The target is a conserved domain protein from Campylobacter.

Target sequence: MRKILILTLICTTLFGKININDASRYELMTLGKISAGQADMLINFRKNREITDVTDLRVITGFEKYDTEILEKNFDFSPKAVQEIPKKT

Starting nanobody, numbered sequentially along the chain: EVQLVESGGGLVQAGGSLRLSCAASGSITNVLLSRWYRQAPGKQRELVASIFSDGYTHYVDSVKGRFTISRDNAENTLYLQMNSLKPEDTAVYYCWDLAYDGTYRDYWGQGTQVTVSS

This is the structural model for those sequences.
Amino acid sequence: MRKILILTLICTTLFGKININDASRYELMTLGKISAGQADMLINFRKNREITDVTDLRVITGFEKYDTEILEKNFDFSPKAVQEIPKKT
Amino acid sequence: EVQLVESGGGLVQAGGSLRLSCAASGSITNVLLSRWYRQAPGKQRELVASIFSDGYTHYVDSVKGRFTISRDNAENTLYLQMNSLKPEDTAVYYCWDLAYDGTYRDYWGQGTQVTVSS
């Protein structure tokens, strides 16, 4: 457990920031210092739209008083280069 | 079907001013966040300014002190006052609203051209 956490933090530091739209629930909680509930609300928000700026967080339930600098410091908020419309199956 | 429509774009000399407007064709319930984006030829769309339902505003560094975003909630109209315009501000400007009524919905305008000549 602790060794996995240390390796995760080292890899993130060495390889740059994880994009906020790709971050796992665990990465959001640990690197973003947010609750499971906050992580779940953020993940639900991004299901239907890309988060493209840190100020998007202000409209997400549970983030009204959150210090957005923590997420901005630890995650990449840059828009992804290409977005394709999901195909129907 | 509600649509956003931008107006107020045009040709202006460097150092000049323009005021962009964005009006919805109908009612949008519970707008949480409004933004202006811009896209110059051959470049990716970029955020310019944001205004939240509580009145908090945020600007990209390149427009701070020159541009002012505002919203008239009675008229349901979003504004961008652009002062001290530079040729680098030349782009198509888009308005965008994010609303919530049990689900998040976004609305885009079609864009208005702003051209700043030197």

All structures and outcomes here are computed, and none has been checked by experiment.

## Trial 1

Ser50Glu + Tyr104Ser + Asp106Ser reduces predicted binding relative to the starting nanobody, the first baseline. The edits add an acid to CDR2 and remove a ring and an acid from CDR3. Neither sequence docks convincingly, so no contact explains the drop.

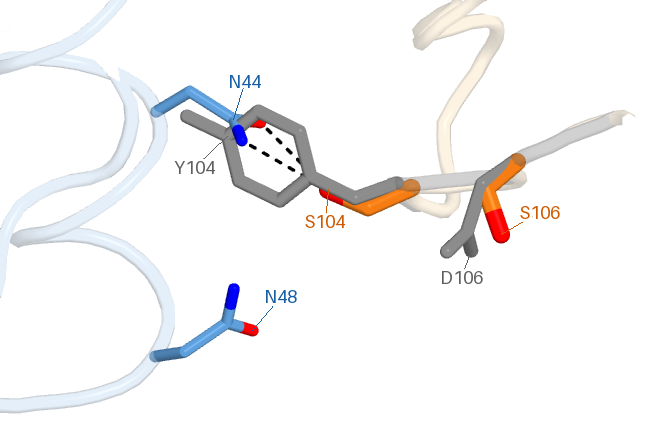
Tyr104Ser and Asp106Ser near target Asn44 and Asn48, with the old binder laid onto the new pose; close-ups show old side chains in gray, new ones in orange and target residues in blue. The close-ups each come from a single predicted structure, whose polar contacts are dashed; the discussion ignores those that don't recur across predictions.

## Trial 2

Arg35Lys, in CDR1, is inferior by the score. Lysine keeps the positive charge but offers fewer hydrogen-bond donors. With no reliable pose on either side, it is unclear whether that matters.

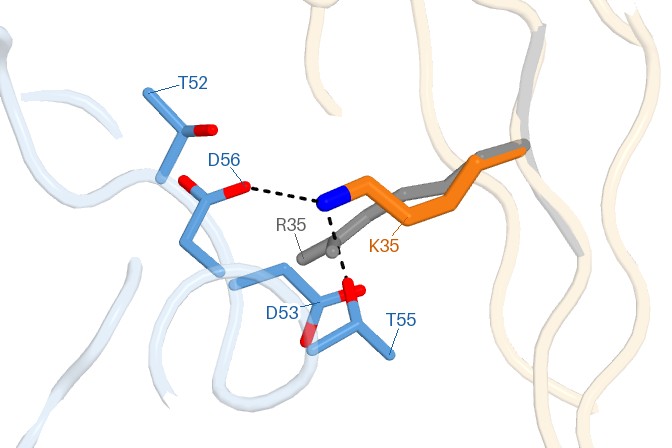
Arg35Lys near target Thr52, Asp53, Thr55 and Asp56, with the old binder laid onto the new pose.

## Trial 3

With Tyr104Asn, predicted affinity is lower. A small amide replaces an aromatic ring in CDR3, and the nanobody's placement remains too uncertain to say why this hurts. The starting sequence is still the baseline.

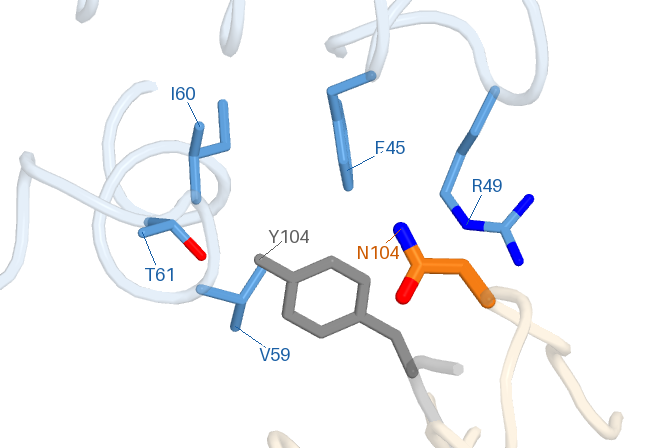
Tyr104Asn with target Phe45, Arg49, Val59, Ile60 and Thr61.

## Trial 4

Arg105Val improves predicted binding and becomes the baseline. The nanobody now takes a credible pose, in which Val105 of CDR3 only grazes target Arg49. So light a contact is unlikely to account for the gain. More plausibly, removing the binder's arginine relieves repulsion from the target's.

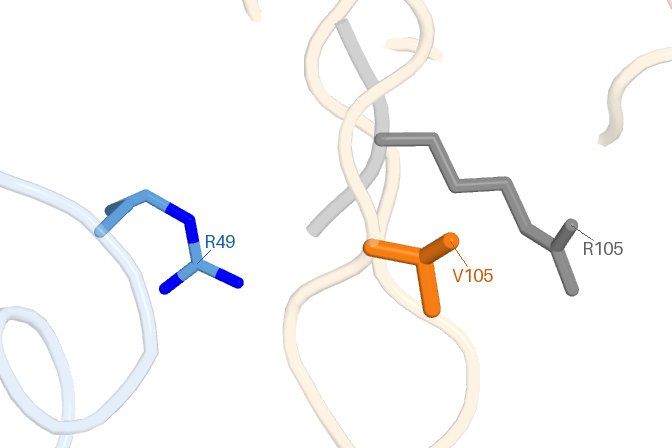
Arg105Val beside target Arg49.

## Trial 5

Asp101Thr + Thr103Gly is expected to enhance affinity, and both edits are carried forward. Neither CDR3 position holds a steady contact with the target before or after. The gains lie elsewhere: framework Arg45 forms a salt bridge with target Glu50, and binder Tyr104 packs against target Val59. Losing a charge or gaining glycine's flexibility may let the loop settle better, but the two effects cannot be separated.

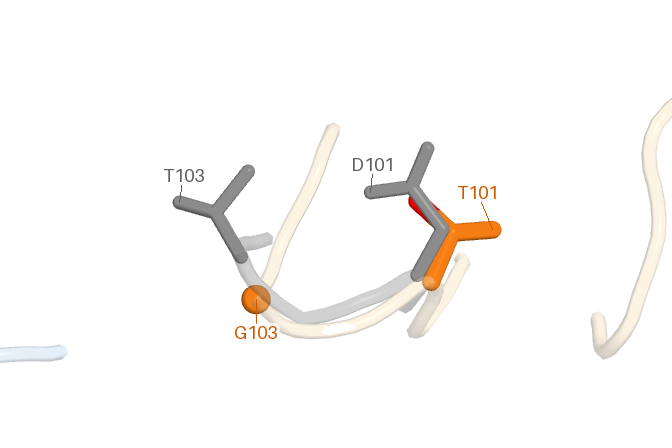
Asp101Thr and Thr103Gly, with no target residue close enough to be drawn.

## Trial 6

Phe52Tyr + Val105Lys sharply reduces predicted binding, and the pose becomes unreliable. In the baseline, Phe52 of CDR2 lies against Thr55, Arg58 and Val59 on a target helix, where an added hydroxyl may not fit. Lys105 also restores a positive charge near target Arg49. Either edit could be responsible.

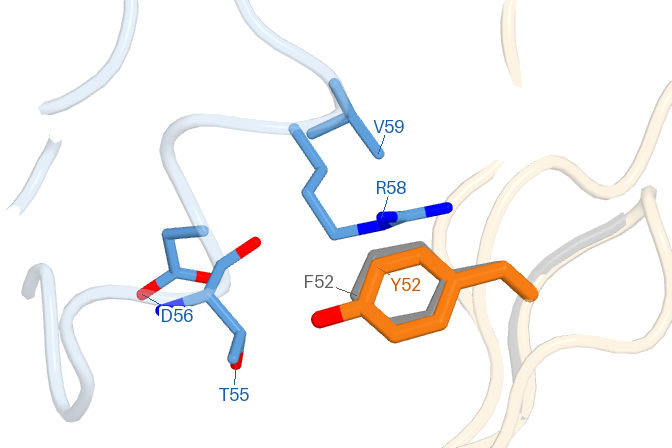
Phe52Tyr with target Thr55, Asp56, Arg58 and Val59, the variant laid onto the earlier pose.

## Trial 7

Tyr104Ala is far inferior by the score. The baseline tyrosine packs against target Phe45 and Val59 and hydrogen-bonds to the backbone of Val59 and Thr61, while its own backbone bonds to target Arg49. Alanine has neither the ring nor the hydroxyl, and no dependable pose survives. This isolated edit suggests that the tyrosine side chain is an anchor.

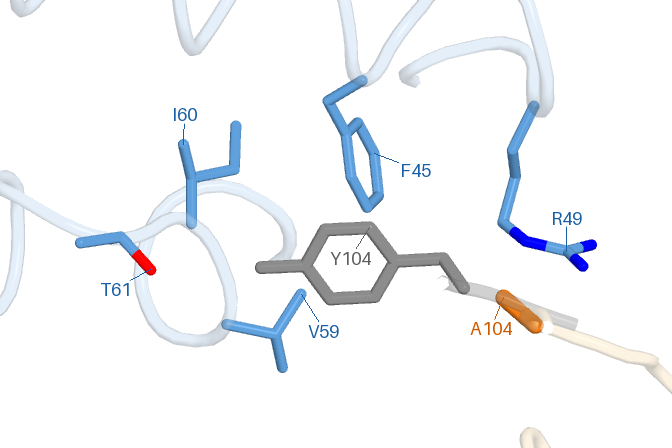
Tyr104Ala with target Phe45, Arg49, Val59, Ile60 and Thr61.

## Trial 8

Leu32Arg + Arg35His + Phe52Leu gives much lower predicted affinity and no settled pose. Binder Leu32 rests on target Val59 in the baseline, a nonpolar contact poorly suited to arginine. Binder Arg35 hydrogen-bonds to target Thr55 and forms a salt bridge with Asp56, which a shorter, mostly neutral histidine is unlikely to preserve. Leu52 also shrinks the side chain facing the helix. No single edit can be blamed.

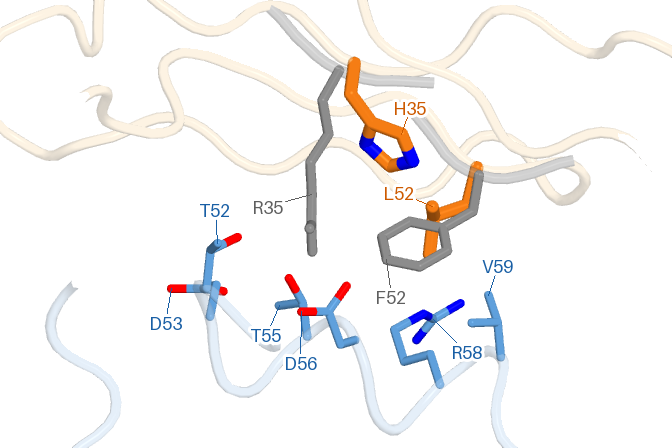
Phe52Leu and Arg35His with target Thr52, Asp53, Thr55, Asp56, Arg58 and Val59, the variant laid onto the earlier pose.

## Trial 9

Arg35Lys + Phe52Leu + Ala99Thr greatly improves predicted binding, and all three edits enter the baseline. Where Arg35 reached target Thr55 and Asp56, Lys35 forms salt bridges with both Asp53 and Asp56 and a hydrogen bond with Thr52. Leu52 keeps phenylalanine's packing on target Thr55 and Arg58 but gives up Val59. Position 99 makes no steady contact with either side chain.

Nearby, binder Leu33 gains packing on target Thr55 and Asp56, and framework Leu47 on target Thr52. Binder Asp54 loses its salt bridge with target Arg58, and binder His58 its packing on Thr55.

The pattern suggests a reseating around the target's aspartates, though no edit can take the credit alone. Both Lys35 and Leu52 appeared in earlier inferior variants, so their value probably depends on the residues around them.

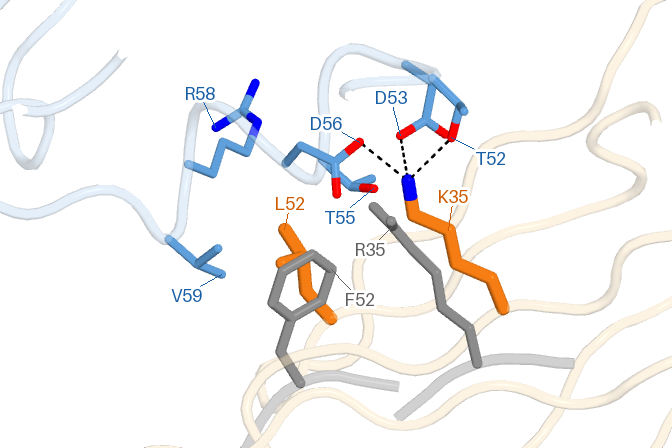
Arg35Lys and Phe52Leu with target Thr52, Asp53, Thr55, Asp56, Arg58 and Val59.

## Trial 10

Ser50Gly is expected to reduce affinity. The CDR2 serine hydrogen-bonds to target Asp53 and packs against Thr55, whereas glycine merely brushes Thr55. Binder His58 also loses its hydrogen bond to Asp53, and Leu47 its packing on target Thr52. The small hydroxyl side chain appears to hold this part of the interface together.

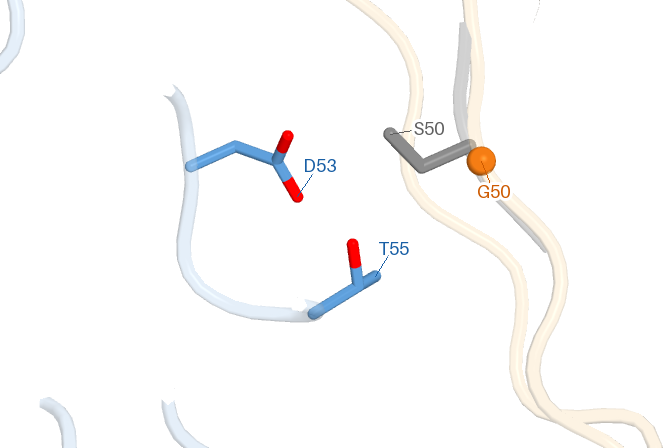
Ser50Gly with target Asp53 and Thr55.

## Trial 11

For Leu33Thr + Leu52Gln + Tyr104Val, predicted affinity is far lower, and the docking is no longer trustworthy. The baseline leucines between them cover target Thr55, Asp56, Arg58 and Val59, and both replacements are more polar. Valine cannot supply Tyr104's hydrogen bonds to the target backbone or match its reach across Phe45 and Val59. Any of these losses could contribute.

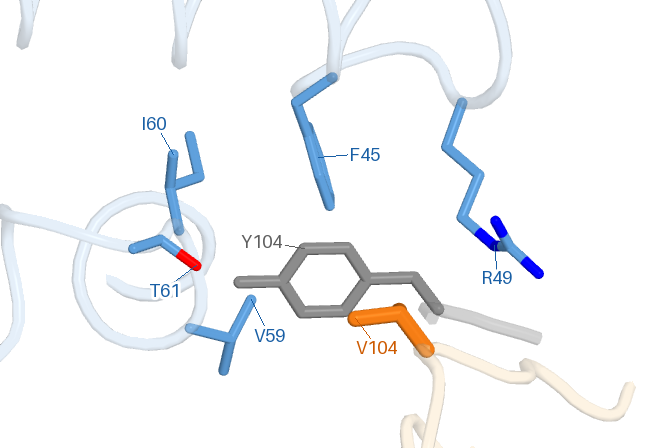
Tyr104Val with target Phe45, Arg49, Val59, Ile60 and Thr61.

## Trial 12

Ser50Asp + Asp106Glu strongly reduces predicted binding and leaves the pose undefined. Asp50 would put a negative charge beside target Asp53, in place of serine's hydrogen bond. Binder Asp106 forms a salt bridge with target Arg49 in the baseline, and glutamate keeps that charge on a longer arm. Repulsion at position 50 is the likelier cause, but it is not tested alone.

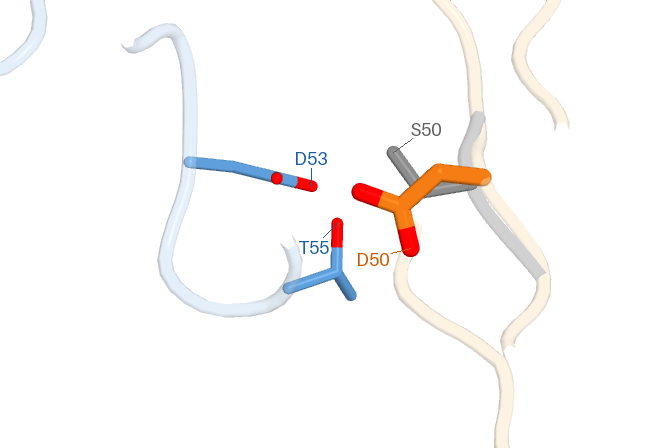
Ser50Asp with target Asp53 and Thr55, the variant laid onto the earlier pose.

## Trial 13

Leu52Tyr proves far inferior by the score. Leucine's packing on target Thr55 and Arg58 gives way to no reliable pose at all. Phenylalanine fitted here in an earlier baseline, so the ring alone may not be the problem. Tyrosine's hydroxyl and extra length are plausible culprits, which also fits trial 6.

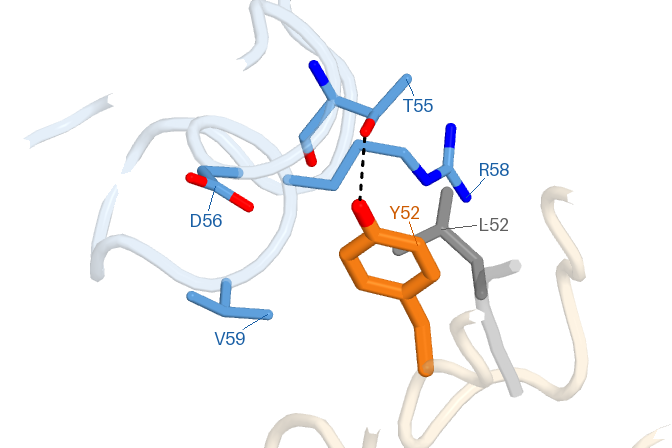
Leu52Tyr with target Thr55, Asp56, Arg58 and Val59.

## Trial 14

Leu33Ile + Ser50Lys + Leu52Ala is expected to reduce affinity greatly. All three binder positions touch target Thr55 in the baseline, and the variant finds no convincing placement. Isoleucine changes the branching against the helix, and alanine removes most of Leu52's packing surface. Lysine complements target Asp53 in charge but may be too long for serine's space. The individual effects remain unresolved.

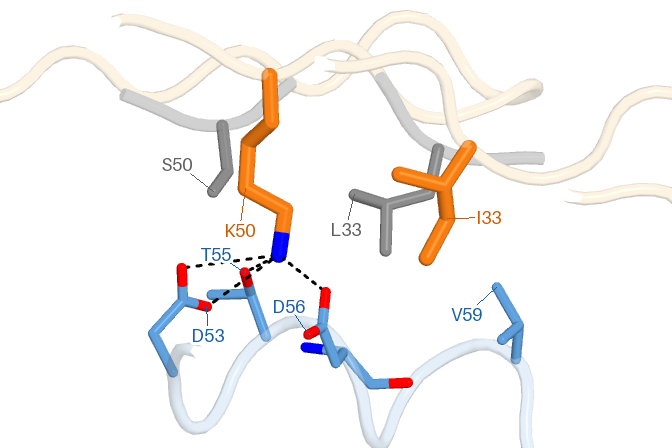
Ser50Lys and Leu33Ile with target Asp53, Thr55, Asp56 and Val59.

## Trial 15

Leu98Phe lowers predicted affinity. Both side chains pack against target Phe45, Arg49 and Val59, so the contacts at this CDR3 position do not explain the result. The losses are in the framework: Arg45 gives up its salt bridge with target Glu50, and both Arg45 and Trp108 lose their packing on target Ile85. The larger ring may shift the nanobody enough to loosen that edge.

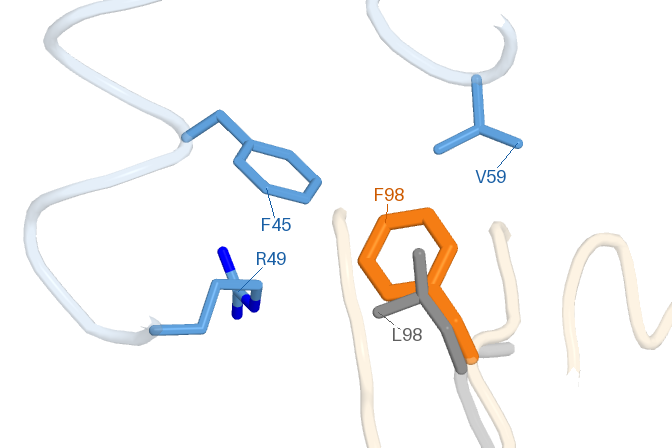
Leu98Phe with target Phe45, Arg49 and Val59.

## Trial 16

With Ser50Arg + Tyr104Val + Asp106His, predicted binding is much reduced and no pose holds. Arginine puts bulk where serine bonds to target Asp53, valine removes the ring lying on target Phe45 and Val59, and histidine removes the negative charge paired with target Arg49. Each change could plausibly contribute.

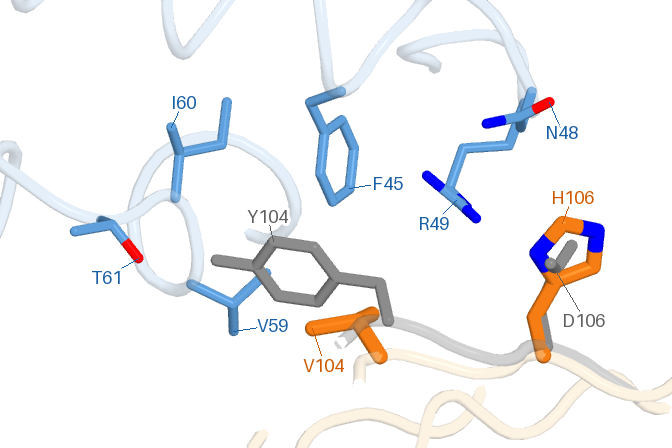
Tyr104Val and Asp106His with target Phe45, Asn48, Arg49, Val59, Ile60 and Thr61, the variant laid onto the earlier pose.

## The best design and what the target favors

The best design is the baseline from trial 9, carrying Arg35Lys + Phe52Leu + Ala99Thr + Asp101Thr + Thr103Gly + Arg105Val. It is far superior to the start by the score, and its interface is predicted with confidence.

Final sequence: EVQLVESGGGLVQAGGSLRLSCAASGSITNVLLSKWYRQAPGKQRELVASILSDGYTHYVDSVKGRFTISRDNAENTLYLQMNSLKPEDTAVYYCWDLTYTGGYVDYWGQGTQVTVSS

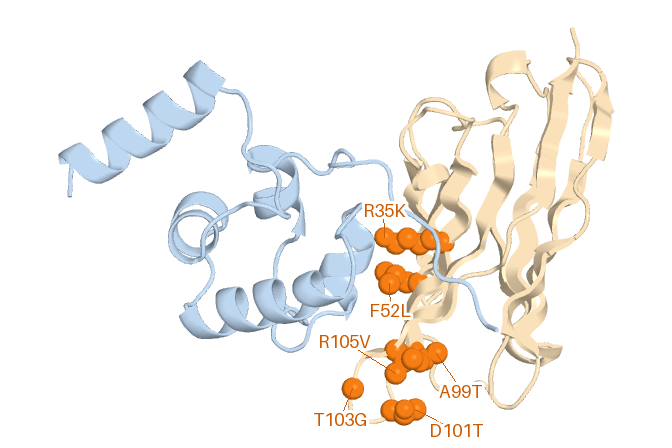
The final complex, with the target in pale blue, the binder in pale orange and side chains that differ from the start as orange spheres.

The predictions favor nonpolar cover for the target's helical surface at Phe45, Thr55, Arg58 and Val59. Binder Leu32, Leu33, Leu52 and Leu98 provide it, along with Tyr56 and Tyr104. Tyr104 also bonds to the target backbone, and every variant that replaces it is inferior.

Around the target's charges, the predictions favor complementary side chains of suitable size. Binder Lys35 pairs with target Asp53 and Asp56, while Ser50 and His58 hydrogen-bond to Asp53. Near target Arg49, the favored arrangement is an acid at binder position 106 and a neutral residue at 105.

The framework carries the rest of the modelled interface. Tyr37 and Leu47 meet target Thr52, Arg45 pairs with target Glu50, and Gln44, Arg45, Tyr94 and Trp108 engage the target loop from Pro79 to Pro86. These binder residues are never edited, so only their contacts argue for keeping them.

Single edits argue against glycine at binder position 50, tyrosine at 52, phenylalanine at 98, alanine or asparagine at 104, and arginine at 105. Charged residues at position 50 also look unfavorable, although that evidence comes only from combined edits.